Researcher: The binder covers a surface of loops and short helical stretches on a peptidyl-prolyl cis-trans isomerase from Candidatus Ornithobacterium hominis, where hydrophobic side chains lie among charged and polar groups. It is a three-helix minibinder of 70 residues.

Target sequence: MEYSKQINRNLNDAENQKIQTYIKNQNLKFIETNSGFYMTPTDLSGNLPQEGDEVTFRYGVENLEKEIIYNEEEIGDLEIELGKSLIPIGLEYALKRMSPGETASVILPSGLAYALQGDGKKIKADEVLVFKLKLKEIQSK

Starting binder: SLEEELRAKRREKYELIRELARADGYFGGLIEGVKIVKAREELDPETREKLERVFELKREIAAIREEMLQ

The predicted pose of the binder on its target:
């Protein structure tokens, strides 16, 4: 347990150091969420999606070197049910902090994105990802 | 251990997603999540069971990760 926790903490520390370096190089304020990811501020007093809601959104994906992995035009509009989707859990968390019409830059540690295996395509294992996220619509159930 | 459990659940989720992608072809396109969610009511019972297991694994993995970060 403790040896395993020490190794796991070292991996998280390495990713966090890269994230902090990235944030310093931005002209944007990032907040740390209680789920362990970072995003630019949003209007939390607005109409926020909940579990079971359908949402329409778009995103682009970059790595911490600002290299584009997937652009938003390539992905297009997506519609999911929160809690029952194949997108990374970190994106579901981020969408719940946004109101329709908002955009945000969302930094996901690999554990909240594609973790050790990647997506089997352009996203590699152990990759910290930056999502340029746009929430368009909420259809409450 | 929590780390072994986490690694095993992440591997299981990854394998299920790859199986779903091969069966439906959705993961080869740009609209993967939307198409699978919209078509799930029409999926055979085996494919639907795999999808529900993926949703369960996402929640379990998140819970284990949070425990390990404390």
């Amino acid at each position: 347990m403790e040896y395993s926790k020490q190794i796991n903490r070292n991996l998280n520390d390495a990713e966090n150091q890269k994230i902090q370096t990235y944030i310093k190089n931005q002209n944007l304020k990032f907040i740390e969420t209680n789920s362990g990811f970072y995003m630019t501020p949003t209007d939390l007093s607005g109409n926020l999606p909940q579990e079971g809601d359908e949402v329409t959104f778009r995103y682009g994906v970059e790595n911490l070197e600002k290299e584009i992995i997937y652009n938003e035009e390539e992905i297009g509009d997506l519609e999911i049910e929160l809690g029952k989707s194949l997108i990374p859990i970190g994106l579901e968390y981020a969408l719940k902090r946004m109101s329709p019409g908002e955009t945000a830059s969302v930094i996901l540690p690999s554990g909240l994105a594609y973790a050790l295996q990647g997506d089997g395509k352009k996203i590699k294992a152990d990759e910290v990802l930056v999502f340029k996220l746009k929430l368009k619509e909420i259809q409450s159930k | 251990s929590l780390e072994e459990e986490l690694r095993a659940k992440r591997r299981e989720k990854y394998e299920l997603i790859r199986e779903l992608a091969r069966a439906d072809g959705y993961f080869g396109g740009l609209i993967e999540g939307v198409k699978i969610v919209k078509a799930r009511e029409e999926l055979d019972p085996e494919t639907r069971e795999k999808l529900e297991r993926v949703f369960e694994l996402k929640r379990e993995i998140a819970a284990i990760r949070e425990e390990m970060l404390q």

Modeller: All the structures and binding changes here come from computational prediction, and none is an experimental observation. Each variant is compared with the reference, the best design up to that point.

Researcher: What does K38M do, in the binder's second helix?

Modeller: It makes a much poorer predicted binder. Lys38 forms a salt bridge with the target's Glu79, whereas the methionine variant has no reliable placement on the target. Methionine is similar in length but uncharged, so the missing charge may be responsible.

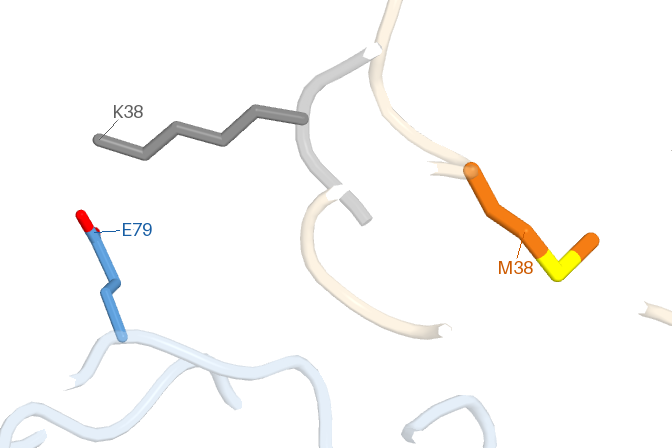
K38M by target Glu79, overlaid on the reference pose, with the old side chain gray, the new one orange and target residues blue. Only one of the repeated predictions is pictured each time, with dashes for its possible hydrogen bonds; the text follows the consensus of the predictions, so the two can differ.

Researcher: And K58L, in the third helix?

Modeller: The modelled interaction gets far weaker. Lys58 hydrogen bonds to the backbone of target Ser85 and Ile87 and to the Ser85 side chain, lies against Ile89, and forms a salt bridge with Glu92. With leucine, no dependable pose emerges. It could plausibly supply the hydrophobic contact, but none of the polar ones.

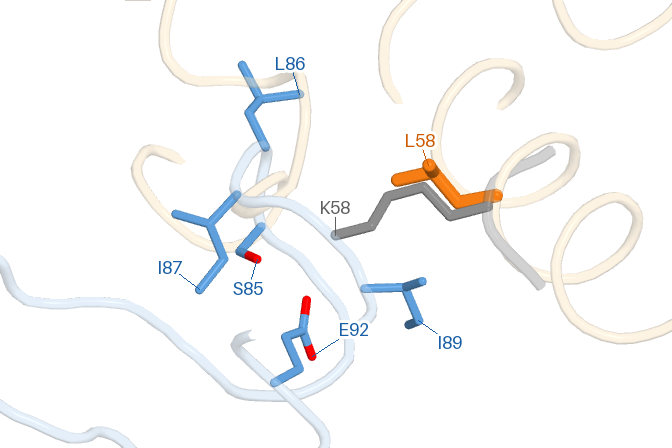
K58L overlaid on the reference pose, with target Ser85, Ile87, Ile89 and Glu92.

Researcher: How about L69V, near the binder's C-terminus?

Modeller: That is predicted to weaken binding. Leu69 rests against the target's Asn12, and with valine the binder's position becomes uncertain. Valine is shorter and less comfortable in a helix, and either could contribute.

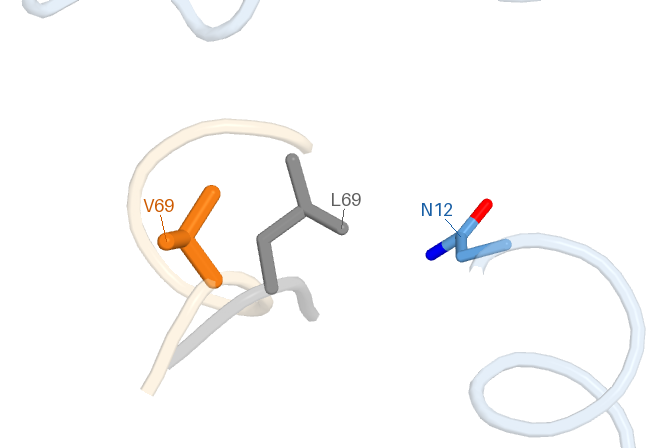
L69V beside target Asn12.

Researcher: What happens with Y14K, in the first helix?

Modeller: Predicted binding is about the same. Tyr14 leans on the target's Gln117, while lysine finds no lasting partner. Binder Glu3 and Arg10 also lose contacts, and Phe55 gains one with target Leu86. The tyrosine's contact appears dispensable, but the mutation brings no advantage and is not kept.

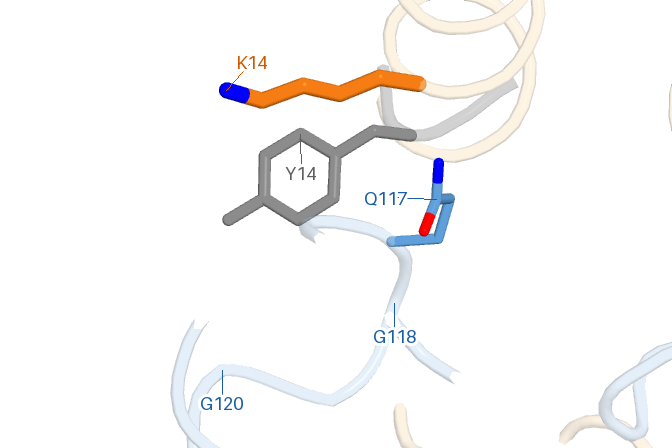
Y14K with target Gln117, Gly118 and Gly120.

Researcher: What about F55Y, in the third helix?

Modeller: The modelled interaction is essentially unchanged, so the starting design remains the reference. Both rings sit against target Lys84 and Ser85, suggesting that the added hydroxyl is tolerated. The pose shifts, and binder Lys38 trades its salt bridge with target Glu79 for contact with Glu54. That particular bridge is apparently not essential, which leaves K38M less easily explained.

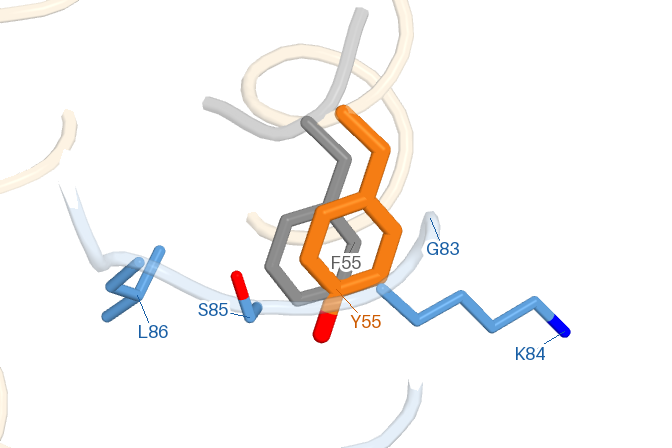
F55Y beside the target stretch from Gly83 to Leu86.

Researcher: How does K58F fare?

Modeller: It is predicted to weaken binding greatly, and the binder has no settled place on the target. Like leucine, phenylalanine cannot donate side-chain hydrogen bonds to the target loop around Ser85 or pair with Glu92. A larger hydrophobic surface seems no substitute for lysine's charged tip.

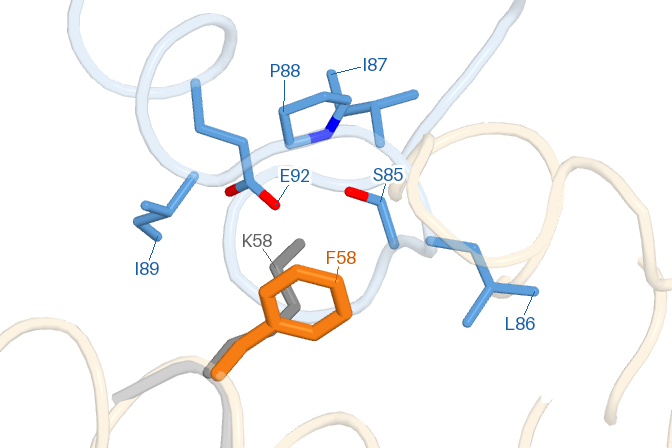
K58F overlaid on the reference pose, with target Ser85 through Ile89 and Glu92.

Researcher: And L51T, earlier in the same helix?

Modeller: This variant is a far poorer predicted binder. Leu51 nestles against the target's Leu86, and the threonine version cannot be placed with any certainty. Threonine is shorter and more polar, so it probably covers that leucine less well.

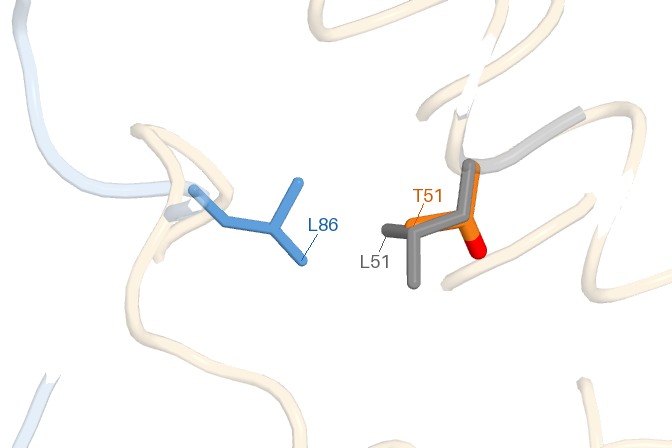
L51T overlaid on the reference pose, next to target Leu86.

Researcher: What comes of R65W, further along the third helix?

Modeller: The modelled interaction gets much stronger, and this variant becomes the reference. Arg65 hydrogen bonds to the backbone of target Ser35 and touches Gly111 and Leu112. Tryptophan preserves all of that and adds Pro109. Its indole offers an NH donor on a broad, flat ring, which likely suits a nonpolar patch bordered by exposed backbone.

The pose also shifts. Binder Lys35 meets target Leu78, Ala62 meets Tyr93, and Glu66 hydrogen bonds to Ser35, while binder Glu3 loses contacts and Lys38 loses its bridge to Glu79. The benefit may therefore extend beyond the ring itself.

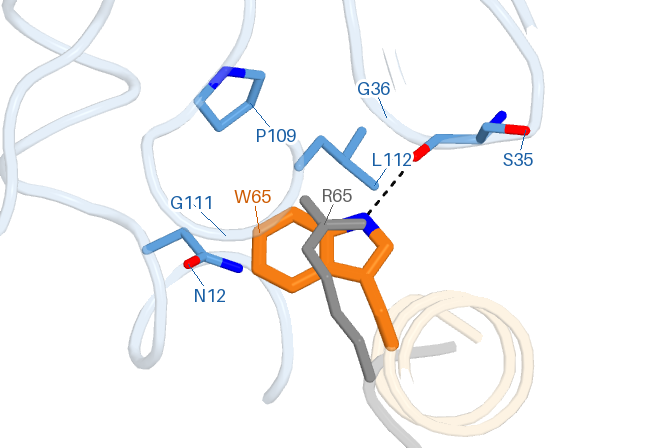
R65W among target Ser35, Gly36, Pro109, Gly111 and Leu112.

Researcher: With Trp65 in place, what does R10F do in the first helix?

Modeller: It leaves predicted binding roughly where it is, and Arg10 stays. Arginine hydrogen bonds to the backbone of target Gly111 and lies over Gly111 and Ala115. Phenylalanine gives up the bond but keeps the packing and adds Tyr114. With other contacts coming and going elsewhere, it looks like an even trade of polar for nonpolar contact.

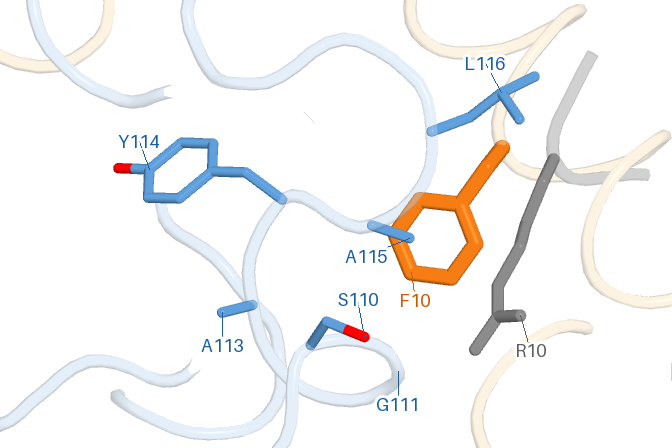
R10F with target Gly111, Tyr114, Ala115 and Leu116.

Researcher: What about E66R, right beside the tryptophan?

Modeller: The result is a poorer predicted binder. Glu66 hydrogen bonds to target Ser35 and Tyr93, whereas arginine retains only Tyr93. Binder Trp65 and Leu69 also lose their interactions with Ser35. The longer, oppositely charged side chain may unsettle how this end of the helix sits.

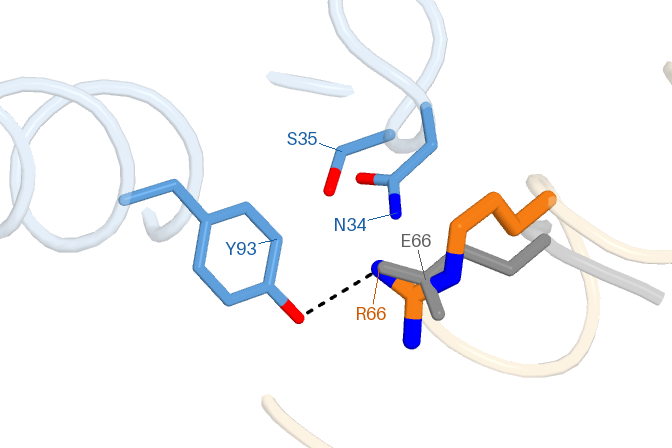
E66R with target Asn34, Ser35 and Tyr93.

Researcher: And F55D?

Modeller: The modelled interaction gets weaker. Phenylalanine spans target Lys84 and Ser85, but aspartate reaches only Lys84, without forming a salt bridge. Binder Ala62 also parts from target Tyr93. Since tyrosine is tolerated here, the position seems to benefit more from a broad ring than from a charge opposite to the lysine's.

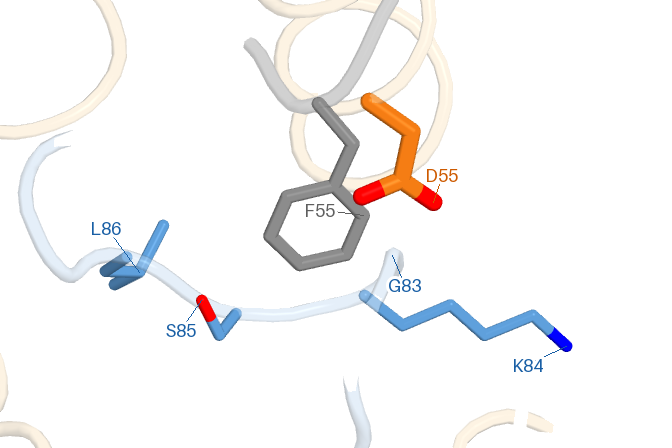
F55D near target Gly83, Lys84, Ser85 and Leu86.

Researcher: What does W65K give?

Modeller: Binding is predicted to weaken sharply. In place of tryptophan's fit against target Pro109, Gly111 and Leu112, there is no trustworthy pose. Lysine could in principle donate a hydrogen bond to Ser35, but it lacks the flat face of an indole, or even of arginine's guanidinium group.

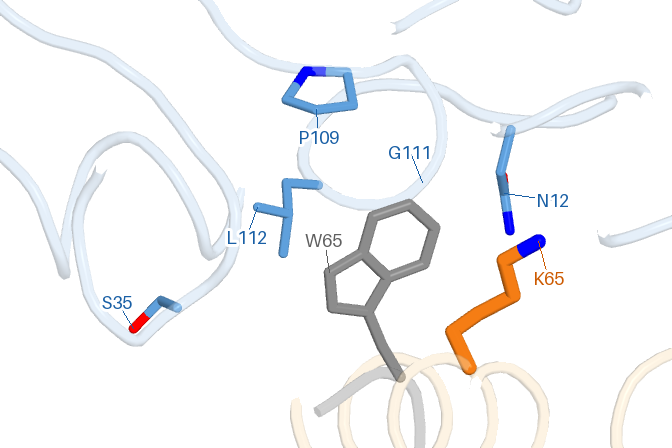
W65K with target Ser35, Pro109, Gly111 and Leu112.

Researcher: And W65N?

Modeller: That is a much poorer predicted binder too. Asparagine merely grazes target Tyr93 and Leu112, and the backbone bond to Ser35 is gone. Binder Glu66 loses its hydrogen bonds and Arg10 its contact with target Ala115, although Lys38 regains Glu79. A small amide is probably unable to span the patch that tryptophan covers.

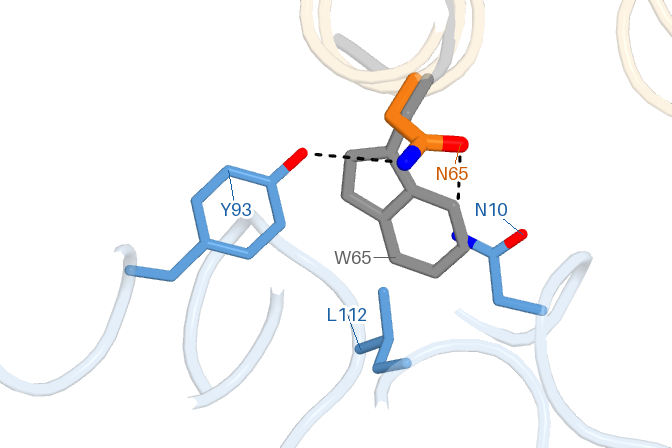
W65N with target Asn10, Tyr93 and Leu112, the reference binder overlaid on the variant's pose.

Researcher: What is the effect of G33V, in the second helix?

Modeller: It is predicted to strengthen binding substantially, and the new reference carries both Val33 and Trp65. Gly33 has no persistent target contact, and valine only brushes the target's Leu86, which hardly explains so large a change. Elsewhere, binder Leu20 reaches Leu86, Arg7 reaches Leu116, and Leu30 makes a backbone-to-backbone hydrogen bond with Asp119.

One interpretation is that replacing a flexible glycine firms up the helix and seats its neighbours better. The gain comes despite the loss of binder Ala62's contact and Glu66's hydrogen bonds, so those are apparently not required.

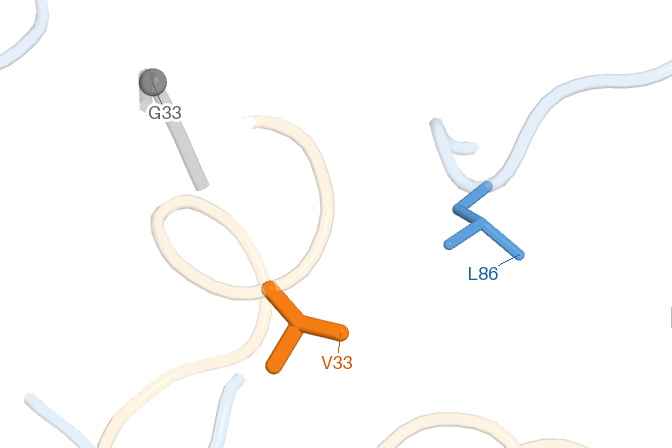
G33V near target Leu86, with the earlier binder overlaid on the variant's pose.

Researcher: How does L51V do on that background?

Modeller: The modelled interaction becomes far weaker. Valine loses the contact that Leu51 makes with target Leu86, and binder Leu20 loses that partner as well. Valine and threonine are both short and beta-branched, but valine is nonpolar, so their shared outcome suggests that leucine's reach and shape matter beyond hydrophobicity alone.

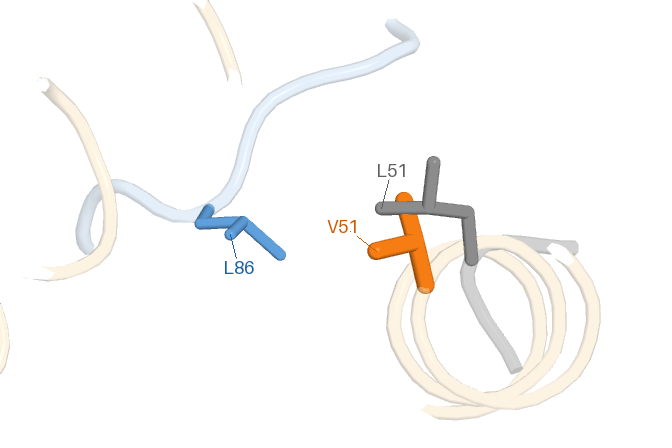
L51V next to target Leu86.

Researcher: What about L69A?

Modeller: It yields a far poorer predicted binder. In this reference Leu69 lies against target Ser35 and Gly36, and alanine holds on to neither. Binder Trp65 also loses target Pro109, Arg7 loses Leu116, and Leu20 loses Leu86. Alanine favors helices, so taken with L69V, this points to side-chain length as the likelier need.

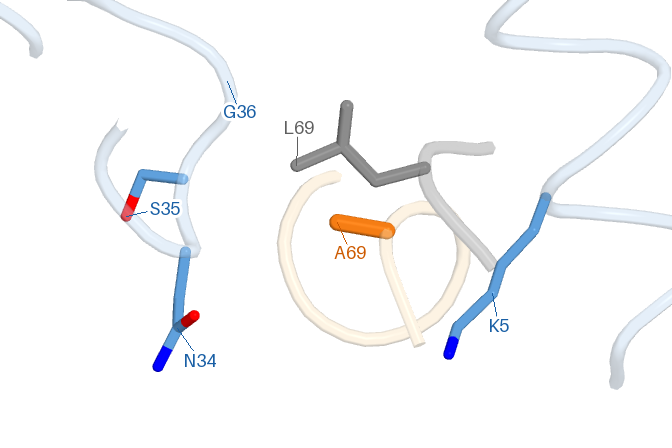
L69A with target Lys5, Asn34, Ser35 and Gly36.

Researcher: And R11M, in the first helix?

Modeller: A large weakening of binding is predicted. Binder Arg11 has only a glancing contact with target Gln117, methionine has no steady one, and binder Leu20 comes away from target Leu86. These modest changes do not account for the size of the effect.

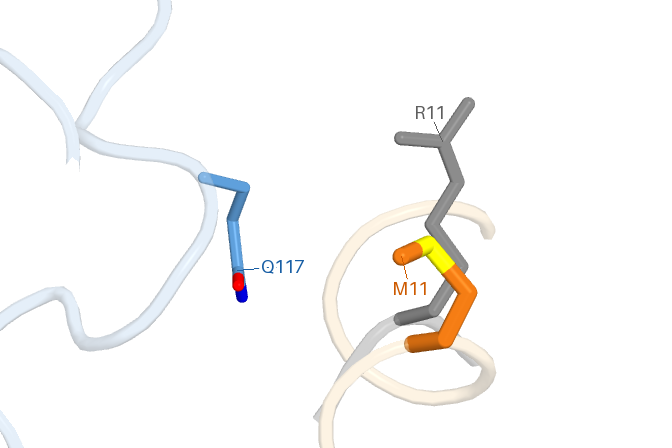
R11M near target Gln117.

Researcher: What happens with K58Y?

Modeller: The modelled interaction is much weaker, with no well-defined pose. Tyrosine has a hydroxyl, but it is neutral and fixed on a rigid ring. It presumably cannot reproduce lysine's hydrogen bonds to target Ser85 and Ile87 or its salt bridge with Glu92, consistent with the leucine and phenylalanine results.

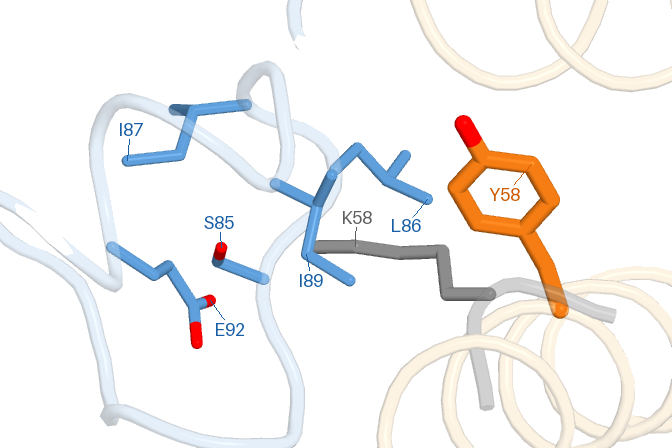
K58Y with target Ser85, Leu86, Ile87, Ile89 and Glu92.

Researcher: Which design comes out best overall?

Modeller: The one carrying R65W and G33V. It is a far better predicted binder than the starting design, and its interface is modelled with confidence.

Final binder: SLEEELRAKRREKYELIRELARADGYFGGLIEVVKIVKAREELDPETREKLERVFELKREIAAIWEEMLQ

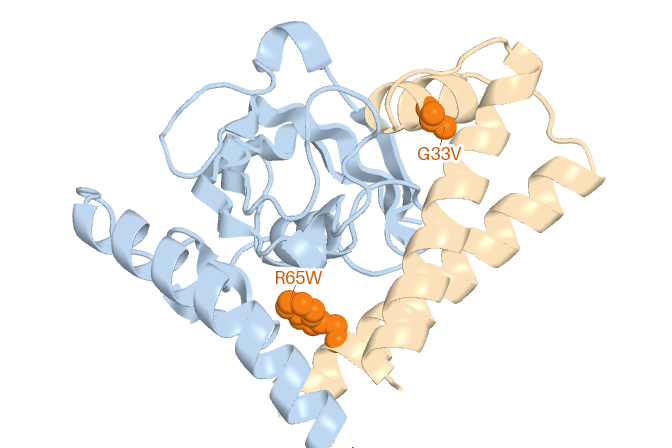
The final complex, with the target pale blue, the binder pale orange and the side chains that differ from the start as orange spheres.

Researcher: So what does this target want from a binder?

Modeller: The predictions favor lysine at binder position 58, where a flexible, positively charged donor can serve the target's Ser85, Ile87 and Glu92 together. At 65 they favor tryptophan, covering target Pro109, Gly111 and Leu112 while hydrogen bonding to the Ser35 backbone, with a full-length leucine at 69 alongside.

They also favor a hydrophobic cradle for target Leu86, built from binder Leu20, Val34, Val37, Leu51 and Val54. Nearby, valine does better than glycine at binder position 33, and an aromatic ring at 55 suits target Lys84 and Ser85. Binder Lys38, which ends up paired with target Glu54, and Arg11 are worth retaining, though the reasons are less clear. Positions 10 and 14 each tolerate the one substitution tried.

The changes to avoid, on these predictions, are leucine or aromatic rings at binder position 58, shorter side chains at 51 or 69, lysine or asparagine at 65, aspartate at 55, and arginine at 66.